Engineer: The design is a 93-residue minibinder, and its target is threonylcarbamoyl-AMP synthase from Branchiostoma.

Target sequence: MSTVFLPTRILARNFAGISRKMAKIIKLDDDMIEKQLSMAAKSLQAGNIIAVPTDTIYGLAGLAQSTEAVEQIYAIKGRNTSKPIAISVAEVTDIPRWARLTVPMELLQDLLPGPVTVVMQRTAALNTNLNPNTDLVGIRVPQHKFMRQLAETCMEPIALTSANTSAAGNTIDIQEFENLWPHLDLVLDGGRLETTQAVREGSTVVDLSVEGQFRVLRVGCAYMSTVDILANKYDLTDITEYVIPNGVH

Starting design: DDDDDESDDDRRRRDRRFRRLERRFERLLEILEEEGKSMSEEEVRKILKELQKLIKKMRKLVRHNKEEFQRMLIELQRVREELAAHFERRQKQ

Structure prediction before any mutation:
């Protein structure tokens, strides 16, 4: 009995990237950080998609300003995804270039860096092919040194979404998304992300796009601290809804 | 700090009210988990609206059970997402 059929079937399926080289697996190592940042940045700058660890779950990363990278992410995730792709930036002070602020900078500094995604209206500087059906963008400043240094090295925002297909659960170990590896140039292995079930749900997502109010779009591990800051410290009105949207209206 | 300004009797009353709301929340969530896929989308939406009212009341009362309350919301989020996907598949058929 031979396993030749598997390699032949993979090669015979001329499906997006079937003949690509296998992704390089790079174990993140503090002693190699400068070289690993350079490798990752160079791959992103060439228009490739890579897998990265974050402060919550594994993500797929591409340069937000690269239409080529954005299209590859949509090819992996499916164009019918209901969730907008977020951008990861190096510092809270980078946010105003890519998003219109409705809140004081101090509020953002109370939430970020951290496992929170703030949703705001994009500026004209952001690639219009990212999230083309909405003016909103999610923004992360991860509590994750490598991810912040990567964005700084690239000097561009990094489009970031979960490392899974749209139907699958979030991932905390690189083996959990092996089916995606053929589509990736690099897989950056940060080890198993030790998390509770709450963190496996991903970041807490909050919509701050309208002055004076907020809406929690996703409950994550930072939900209570986020709501306390927004409602009690900054007096924003909580308009969160926990109902099923009337989606196909 | 809120404890310093609150009497023992007021704290006990708040905790009792929270537990009553919590029991109702858990009962409604159990209904959604066990029977939600057999319900119409409208019936599920009515239960979710009731849960939303409970969440707003409970959040005003929570002091020492923040992690448990957050875990309840994460569970509701999981159930809601499963039901939304179920109804979407049913519509496409």
């Amino acid at each position: 009995m031979s396993t030749v059929f598997l390699p032949t079937r993979i090669l015979a399926r001329n499906f997006a990237g079937i003949s690509r080289k296998m992704a390089k697996i790079i174990k993140l190592d503090d002693d190699m950080i400068e070289k690993q940042l350079s490798m990752a940045a160079k791959s992103l700058q060439a228009g490739n998609i890579i897998a990265v660890p974050t402060d919550t779950i594994y993500g797929l990363a591409g340069l937000a300003q690269s239409t080529e990278a954005v299209e590859q992410i949509y090819a992996i995730k499916g164009r019918n995804t209901s969730k907008p792709i977020a951008i990861s930036v190096a510092e809270v002070t980078d946010i105003p270039r890519w998003a219109r602020l409705t809140v004081p900078m101090e509020l953002l500094q109370d939430l970020l860096p951290g496992p929170v995604t703030v949703v705001m209206q994009r500026t004209a500087a952001l690639n219009t092919n990212l999230n083309p059906n909405t003016d909103l963008v999610g923004i992360r400043v991860p509590q994750h040194k490598f991810m912040r240094q990567l964005a700084e090295t690239c000097m561009e925002p990094i489009a970031l979404t979960s490392a899974n297909t749209s139907a699958a659960g979030n991932t905390i170990d690189i083996q959990e998304f092996e089916n995606l590896w053929p589509h990736l140039d690099l897989v950056l292995d940060g080890g198993r992300l030790e998390t509770t079930q709450a963190v496996r749900e991903g970041s807490t997502v909050v919509d701050l796009s309208v002055e004076g109010q907020f809406r929690v779009l996703r409950v994550g591990c930072a939900y209570m601290s986020t709501v306390d800051i927004l409602a009690n410290k900054y007096d924003l009105t909580d308009i969160t809804e926990y109902v099923i949207p009337n989606g196909v209206h | 700090d809120d404890d310093d300004d609150e009497s023992d009797d007021d704290r006990r009353r708040r905790d009792r009210r929270f537990r009553r709301l919590e029991r109702r929340f858990e009962r409604l969530l159990e209904i959604l988990e066990e029977e939600g896929k057999s319900m119409s989308e409208e019936e599920v939406r009515k239960i979710l609206k009731e849960l939303q009212k409970l969440i707003k009341k409970m959040r005003k009362l929570v002091r020492h059970n923040k992690e448990e309350f957050q875990r309840m919301l994460i569970e509701l989020q999981r159930v809601r997402e499963e039901l939304a996907a179920h109804f979407e598949r049913r519509q496409k058929q």

How does the binder sit?

Analyst: Its second and third helices form the interface. Along helix 2, binder R45, L48, K49, Q52 and I55 follow the target loop from E241 to N246, while R59 forms a salt bridge with target D238. Along helix 3, binder K66, F69, Q70, L73, I74 and Q77 cover the target stretch from R218 to M224, where a strand leads through a loop into a helix. All structures and binding effects here are computed estimates, untested by experiment.

Engineer: Take the binder mutation K49→E. Is that variant predicted to bind less well than the start?

Analyst: No, about as well. K49 in helix 2 rests against target V243, whereas the shorter, acidic glutamate only grazes it. Binder R80 picks up contact with V243, and Q52 loses touch with target E241. The lysine seems dispensable, but with no gain we keep the starting design.

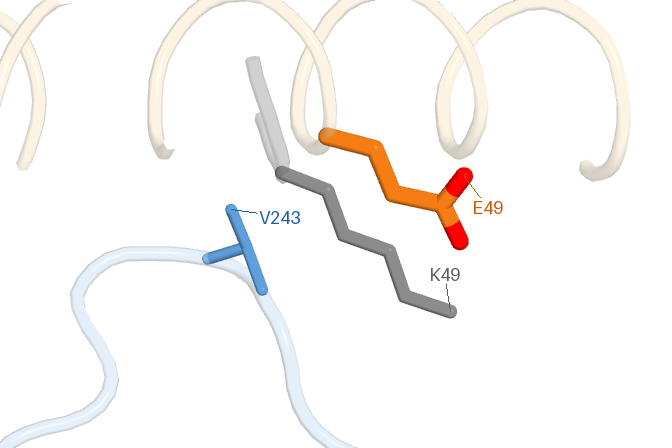
K49→E beside target V243, with the old side chain in gray, the new one in orange and the target in blue. Dashes in these pictures mark polar contacts in a single prediction; some don't hold up in repeat predictions, and the text doesn't count them.

Engineer: Is S38→A likely to strengthen binding?

Analyst: No, it is predicted to be neutral. This position is in helix 1, and neither serine nor alanine keeps in contact with the target, so the hydroxyl has no interface role to lose. S38 stays.

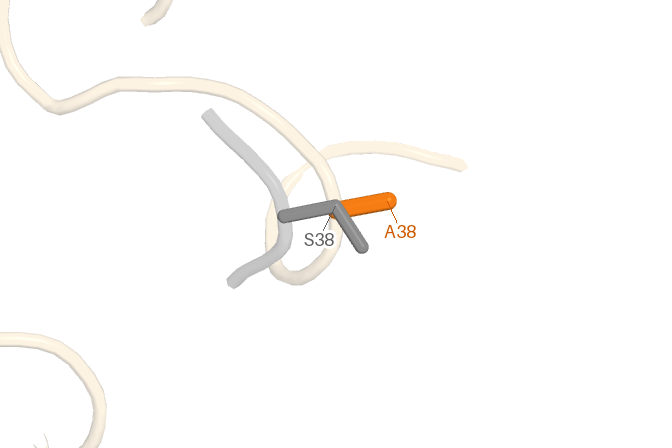
S38→A, with no target residue near enough to be drawn.

Engineer: How do Q70→F, E81→T and A84→R look together?

Analyst: Poor; predicted binding deteriorates sharply. All are in helix 3. Q70 hydrogen-bonds to the backbone of target C221, Y223 and M224. Phenylalanine lies against V219, G220 and C221 but has no polar group to make such bonds. T81 gives up the salt bridge from E81 to target R218, and R84 merely brushes P245. Losing polar contacts is a plausible cause, though this step cannot single out one mutation.

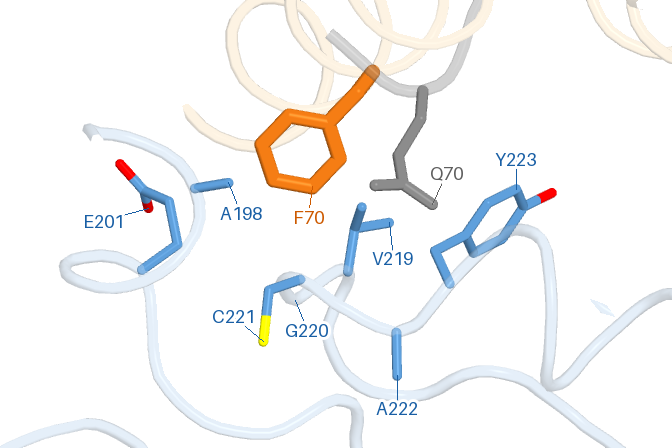
Q70→F near target E201 and V219 through Y223.

Engineer: Is the K66→V variant expected to bind less well than the best design so far?

Analyst: No, just as well. Both side chains touch target M224 from helix 3, which suggests that a nonpolar surface is enough and the charge is optional. Binder R59 shifts toward target Y223 and M224, and R80 gains a hydrogen bond to the E241 backbone. With no net benefit, K66 stays.

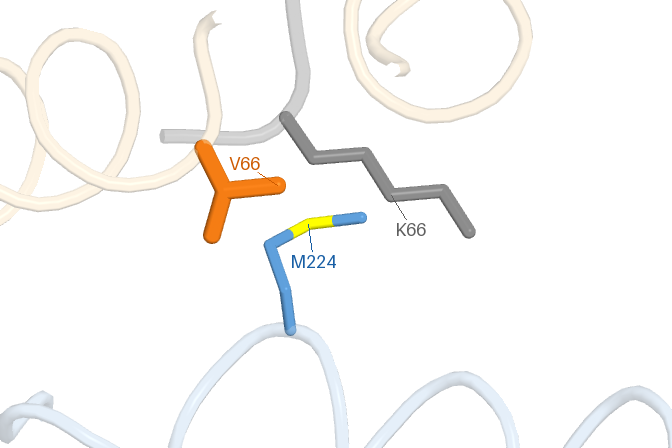
K66→V beside target M224.

Engineer: Is F69→S with L83→F and Q91→M likely to strengthen binding?

Analyst: No, it is predicted to weaken it greatly, and the variant has no reliable placement on the target. Among these helix 3 residues, only F69 has a lasting contact beforehand, with target M224. A small, polar serine would leave that methionine less covered, but the other mutations may contribute too.

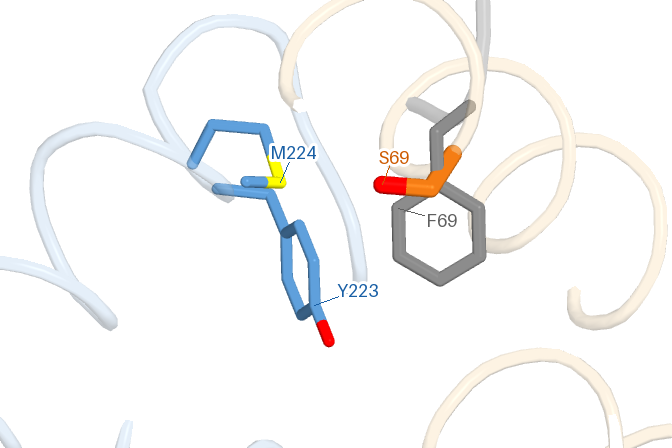
F69→S, overlaid on the earlier pose, near target Y223 and M224.

Engineer: How does L73→A look on its own?

Analyst: Poor, with a large predicted loss. L73, in the middle of helix 3, spans target V219 and Y223. Alanine keeps only Y223. Binder L76 and R80 gain contacts on the target loop around Y242, without making up the difference. I infer that position 73 needs a hydrophobic side chain long enough to fill this space.

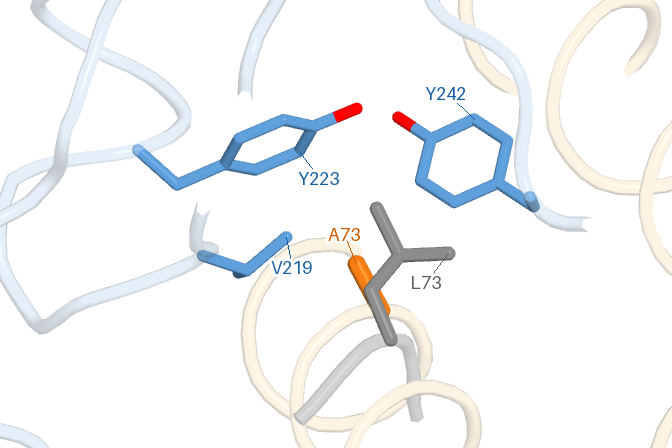
L73→A among target V219, Y223 and Y242.

Engineer: Does Q52→S bind less well in the predictions?

Analyst: Yes, far less well, and its position on the target becomes uncertain. From helix 2, Q52 lies against target E241 and Y242 and hydrogen-bonds to the Y242 backbone. Serine can form hydrogen bonds too, but is probably too short to reach.

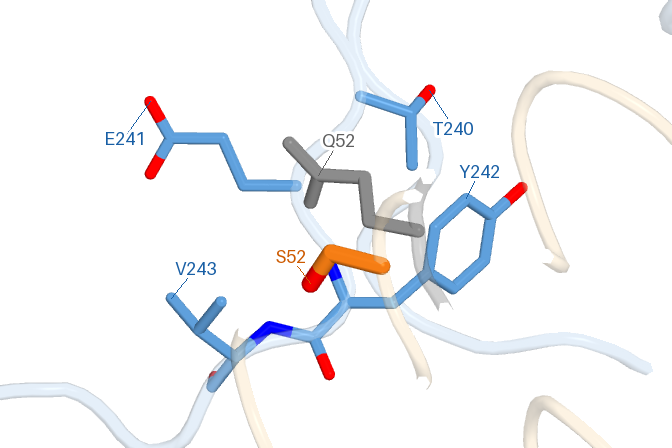
Q52→S, overlaid on the earlier pose, beside target T240 through V243.

Engineer: Are K49→L, I74→P and L83→E together likely to strengthen binding?

Analyst: No, they probably weaken it severely, and no dependable complex emerges. K49 touches target V243, I74 touches E201 and V219, and L83 is off the interface. Proline is the natural suspect, since it lacks the backbone NH that helix 3 needs and would also alter a contact residue. The step does not isolate it, however.

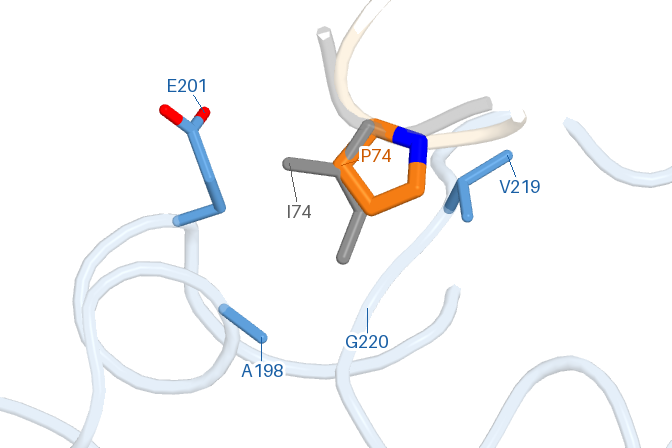
I74→P, overlaid on the earlier pose, near target E201, V219 and G220.

Engineer: How does the combination of R45→Y, Q70→K and L73→A look?

Analyst: Poor; predicted binding falls steeply, with no trustworthy pose. The mutations remove the arginine that hydrogen-bonds to target N246, the glutamine that bonds to the backbone around C221, and the leucine over V219. L73→A is already very damaging alone, so we learn little about the tyrosine or lysine.

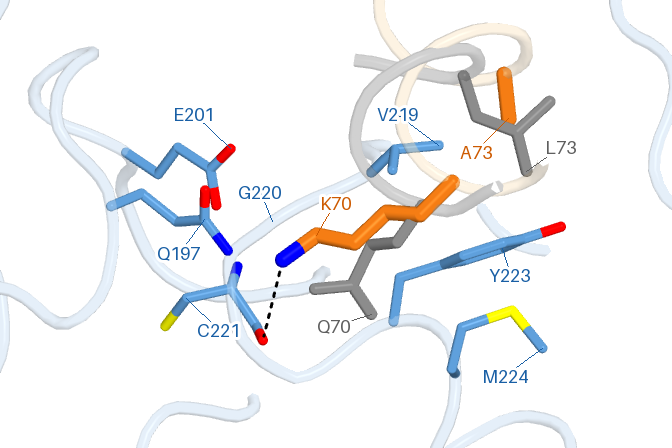
Q70→K and L73→A near target V219, C221, Y223 and M224.

Engineer: Is the Q52→N variant predicted to bind less well than the best design so far?

Analyst: Yes, much less well, again without a settled pose. Asparagine keeps the amide of glutamine but is one methylene shorter. Together with the serine result, this suggests that polarity is not enough: the side chain must reach the target Y242 backbone. The starting design is still the best design so far.

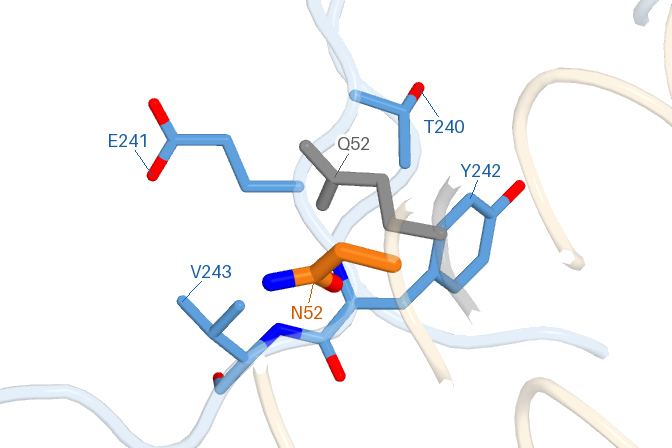
Q52→N, overlaid on the earlier pose, beside target T240 through V243.

Engineer: Is R59→L with Q70→H and L73→M likely to strengthen binding?

Analyst: Yes, the predictions show an improvement. L59 in helix 2 gives up the salt bridge to target D238 but keeps a hydrophobic contact with V227. H70 still lies against C221, Y223 and M224, and now hydrogen-bonds to the G220 backbone. Unlike phenylalanine, histidine offers a ring with polar nitrogens. The long, flexible M73 keeps V219 and Y223 and also reaches Y242, linking the two stretches of the target site.

Elsewhere, binder V44, V62 and F69 gain contacts with target I244, M224 and Y223, respectively. Fuller hydrophobic packing may explain the gain, but no single mutation can take the credit. All three are carried forward in the new best design so far.

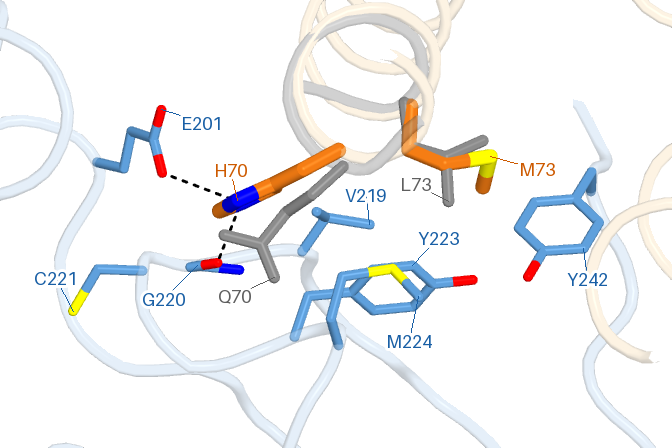
Q70→H and L73→M among target V219, G220, C221, Y223, M224 and Y242.

Engineer: How does Q77→A look in that design?

Analyst: Poor; the computed loss is large. Q77 in helix 3 rests on target V219 and hydrogen-bonds to its backbone, and alanine does neither. Binder V44 also loses target I244, and R80 loses its hydrogen bond to the V243 backbone. The glutamine appears to be an anchor that steadies other parts of the interface, so we keep it.

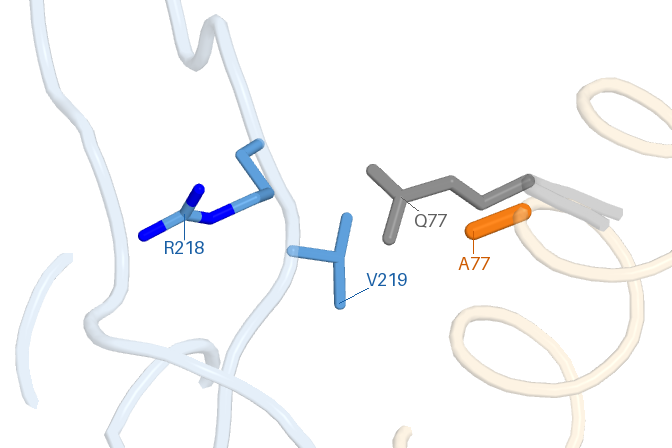
Q77→A beside target R218 and V219.

Engineer: With F69→Y, I74→L and E81→Q, is binding expected to be weaker than for the best design so far?

Analyst: Yes, far weaker, and the binder cannot be placed with confidence. Tyrosine adds a hydroxyl to the ring that lies against target Y223 and M224. Leucine moves the branch point of the side chain that meets E201 and V219. E81 by now only skims P245. These modest changes may upset a close fit, but the contacts do not show which is responsible.

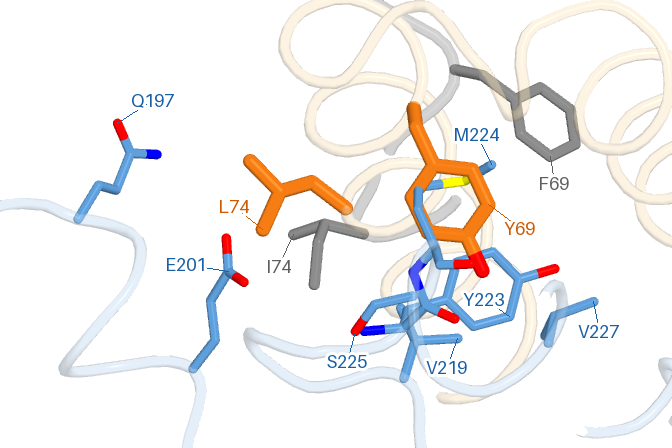
F69→Y and I74→L, overlaid on the earlier pose, near target E201, V219, Y223 and M224.

Engineer: Is I74→D alone likely to strengthen binding?

Analyst: No, it is predicted to weaken it drastically, leaving no credible pose. Aspartate would put a negative charge beside target E201 and take away the hydrophobic cover on V219. Either could account for the loss.

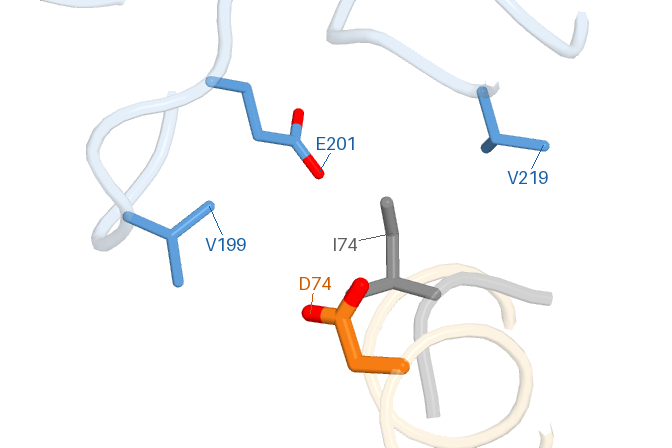
I74→D near target V199, E201 and V219.

Engineer: How do I55→P, K66→L and I74→V look together?

Analyst: Poor; modelled binding drops heavily and the pose is unreliable. Proline replaces the isoleucine against target Y242 and probably distorts helix 2. Valine shortens the side chain facing E201 and V219. Leucine at 66, by M224, seems less suspect because valine is tolerated there, but the effects cannot be separated.

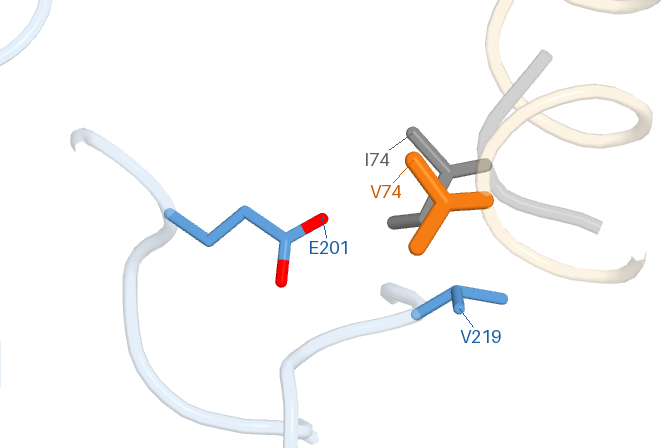
I74→V beside target E201 and V219.

Engineer: Is the R45→N variant predicted to bind less well than the best design so far?

Analyst: No, it binds better in the predictions. R45 in helix 2 bonds to target N246 in the starting design, but has no lasting contact in the best design so far. The compact asparagine nestles against V243 and hydrogen-bonds to the I244 backbone. Binder K49 gains contact with V243, while R80 meets I244 and bonds to the Y242 backbone. Contacts from V44 to I244 and from A84 to P245 disappear. A short amide seems to suit this nearby backbone better than a long, mobile arginine, and the mutation is kept.

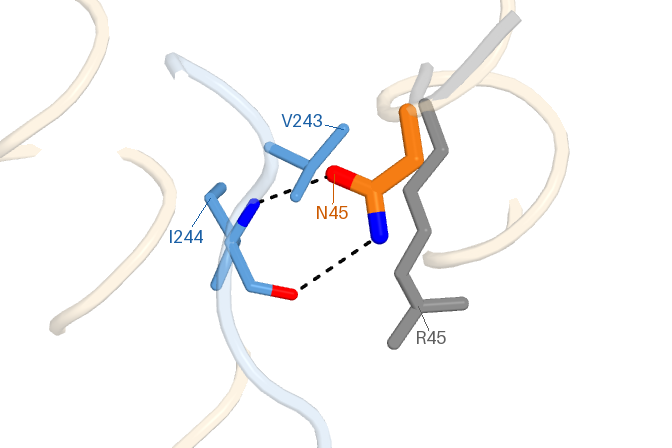
R45→N beside target V243 and I244.

Engineer: Which design comes out best overall?

Analyst: The one carrying R45→N, R59→L, Q70→H and L73→M. It is predicted to bind far better than the start, and its interface is modelled with confidence.

Final design: DDDDDESDDDRRRRDRRFRRLERRFERLLEILEEEGKSMSEEEVNKILKELQKLIKKMLKLVRHNKEEFHRMMIELQRVREELAAHFERRQKQ

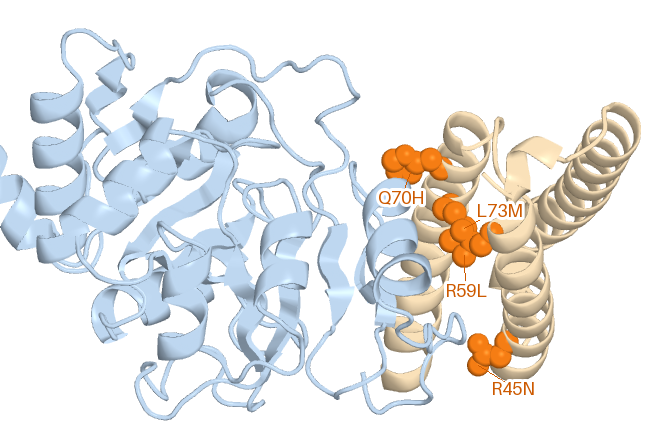
The whole final complex, with the target in pale blue, the binder in pale orange and the side chains that differ from the start as orange spheres.

Engineer: What does this target want from a binder?

Analyst: The predictions favor hydrophobic cover combined with polar side chains that reach the target backbone. Binder Q52 bonds to target Y242, Q77 to V219, and N45 to I244, each supported by a single-mutation comparison. Length seems to matter, with glutamine preferred at 52 and asparagine at 45. H70 and R80 add further backbone bonds, and H70 also bonds to target E201 in the final design.

For the cover, the predictions favor a long hydrophobic residue at binder position 73, between target V219, Y223 and Y242, and isoleucine at 74, against V219. Binder L48, I55, L59 and F69 extend that surface, though their individual contributions are untested. Positions 38, 49 and 66 tolerate the single mutations tried.

The predictions argue against shortening 52, 73 or 77, and against an acid at 74, beside target E201. Prolines in the binding helices are also best avoided, although that rests on general chemistry and on steps with several mutations.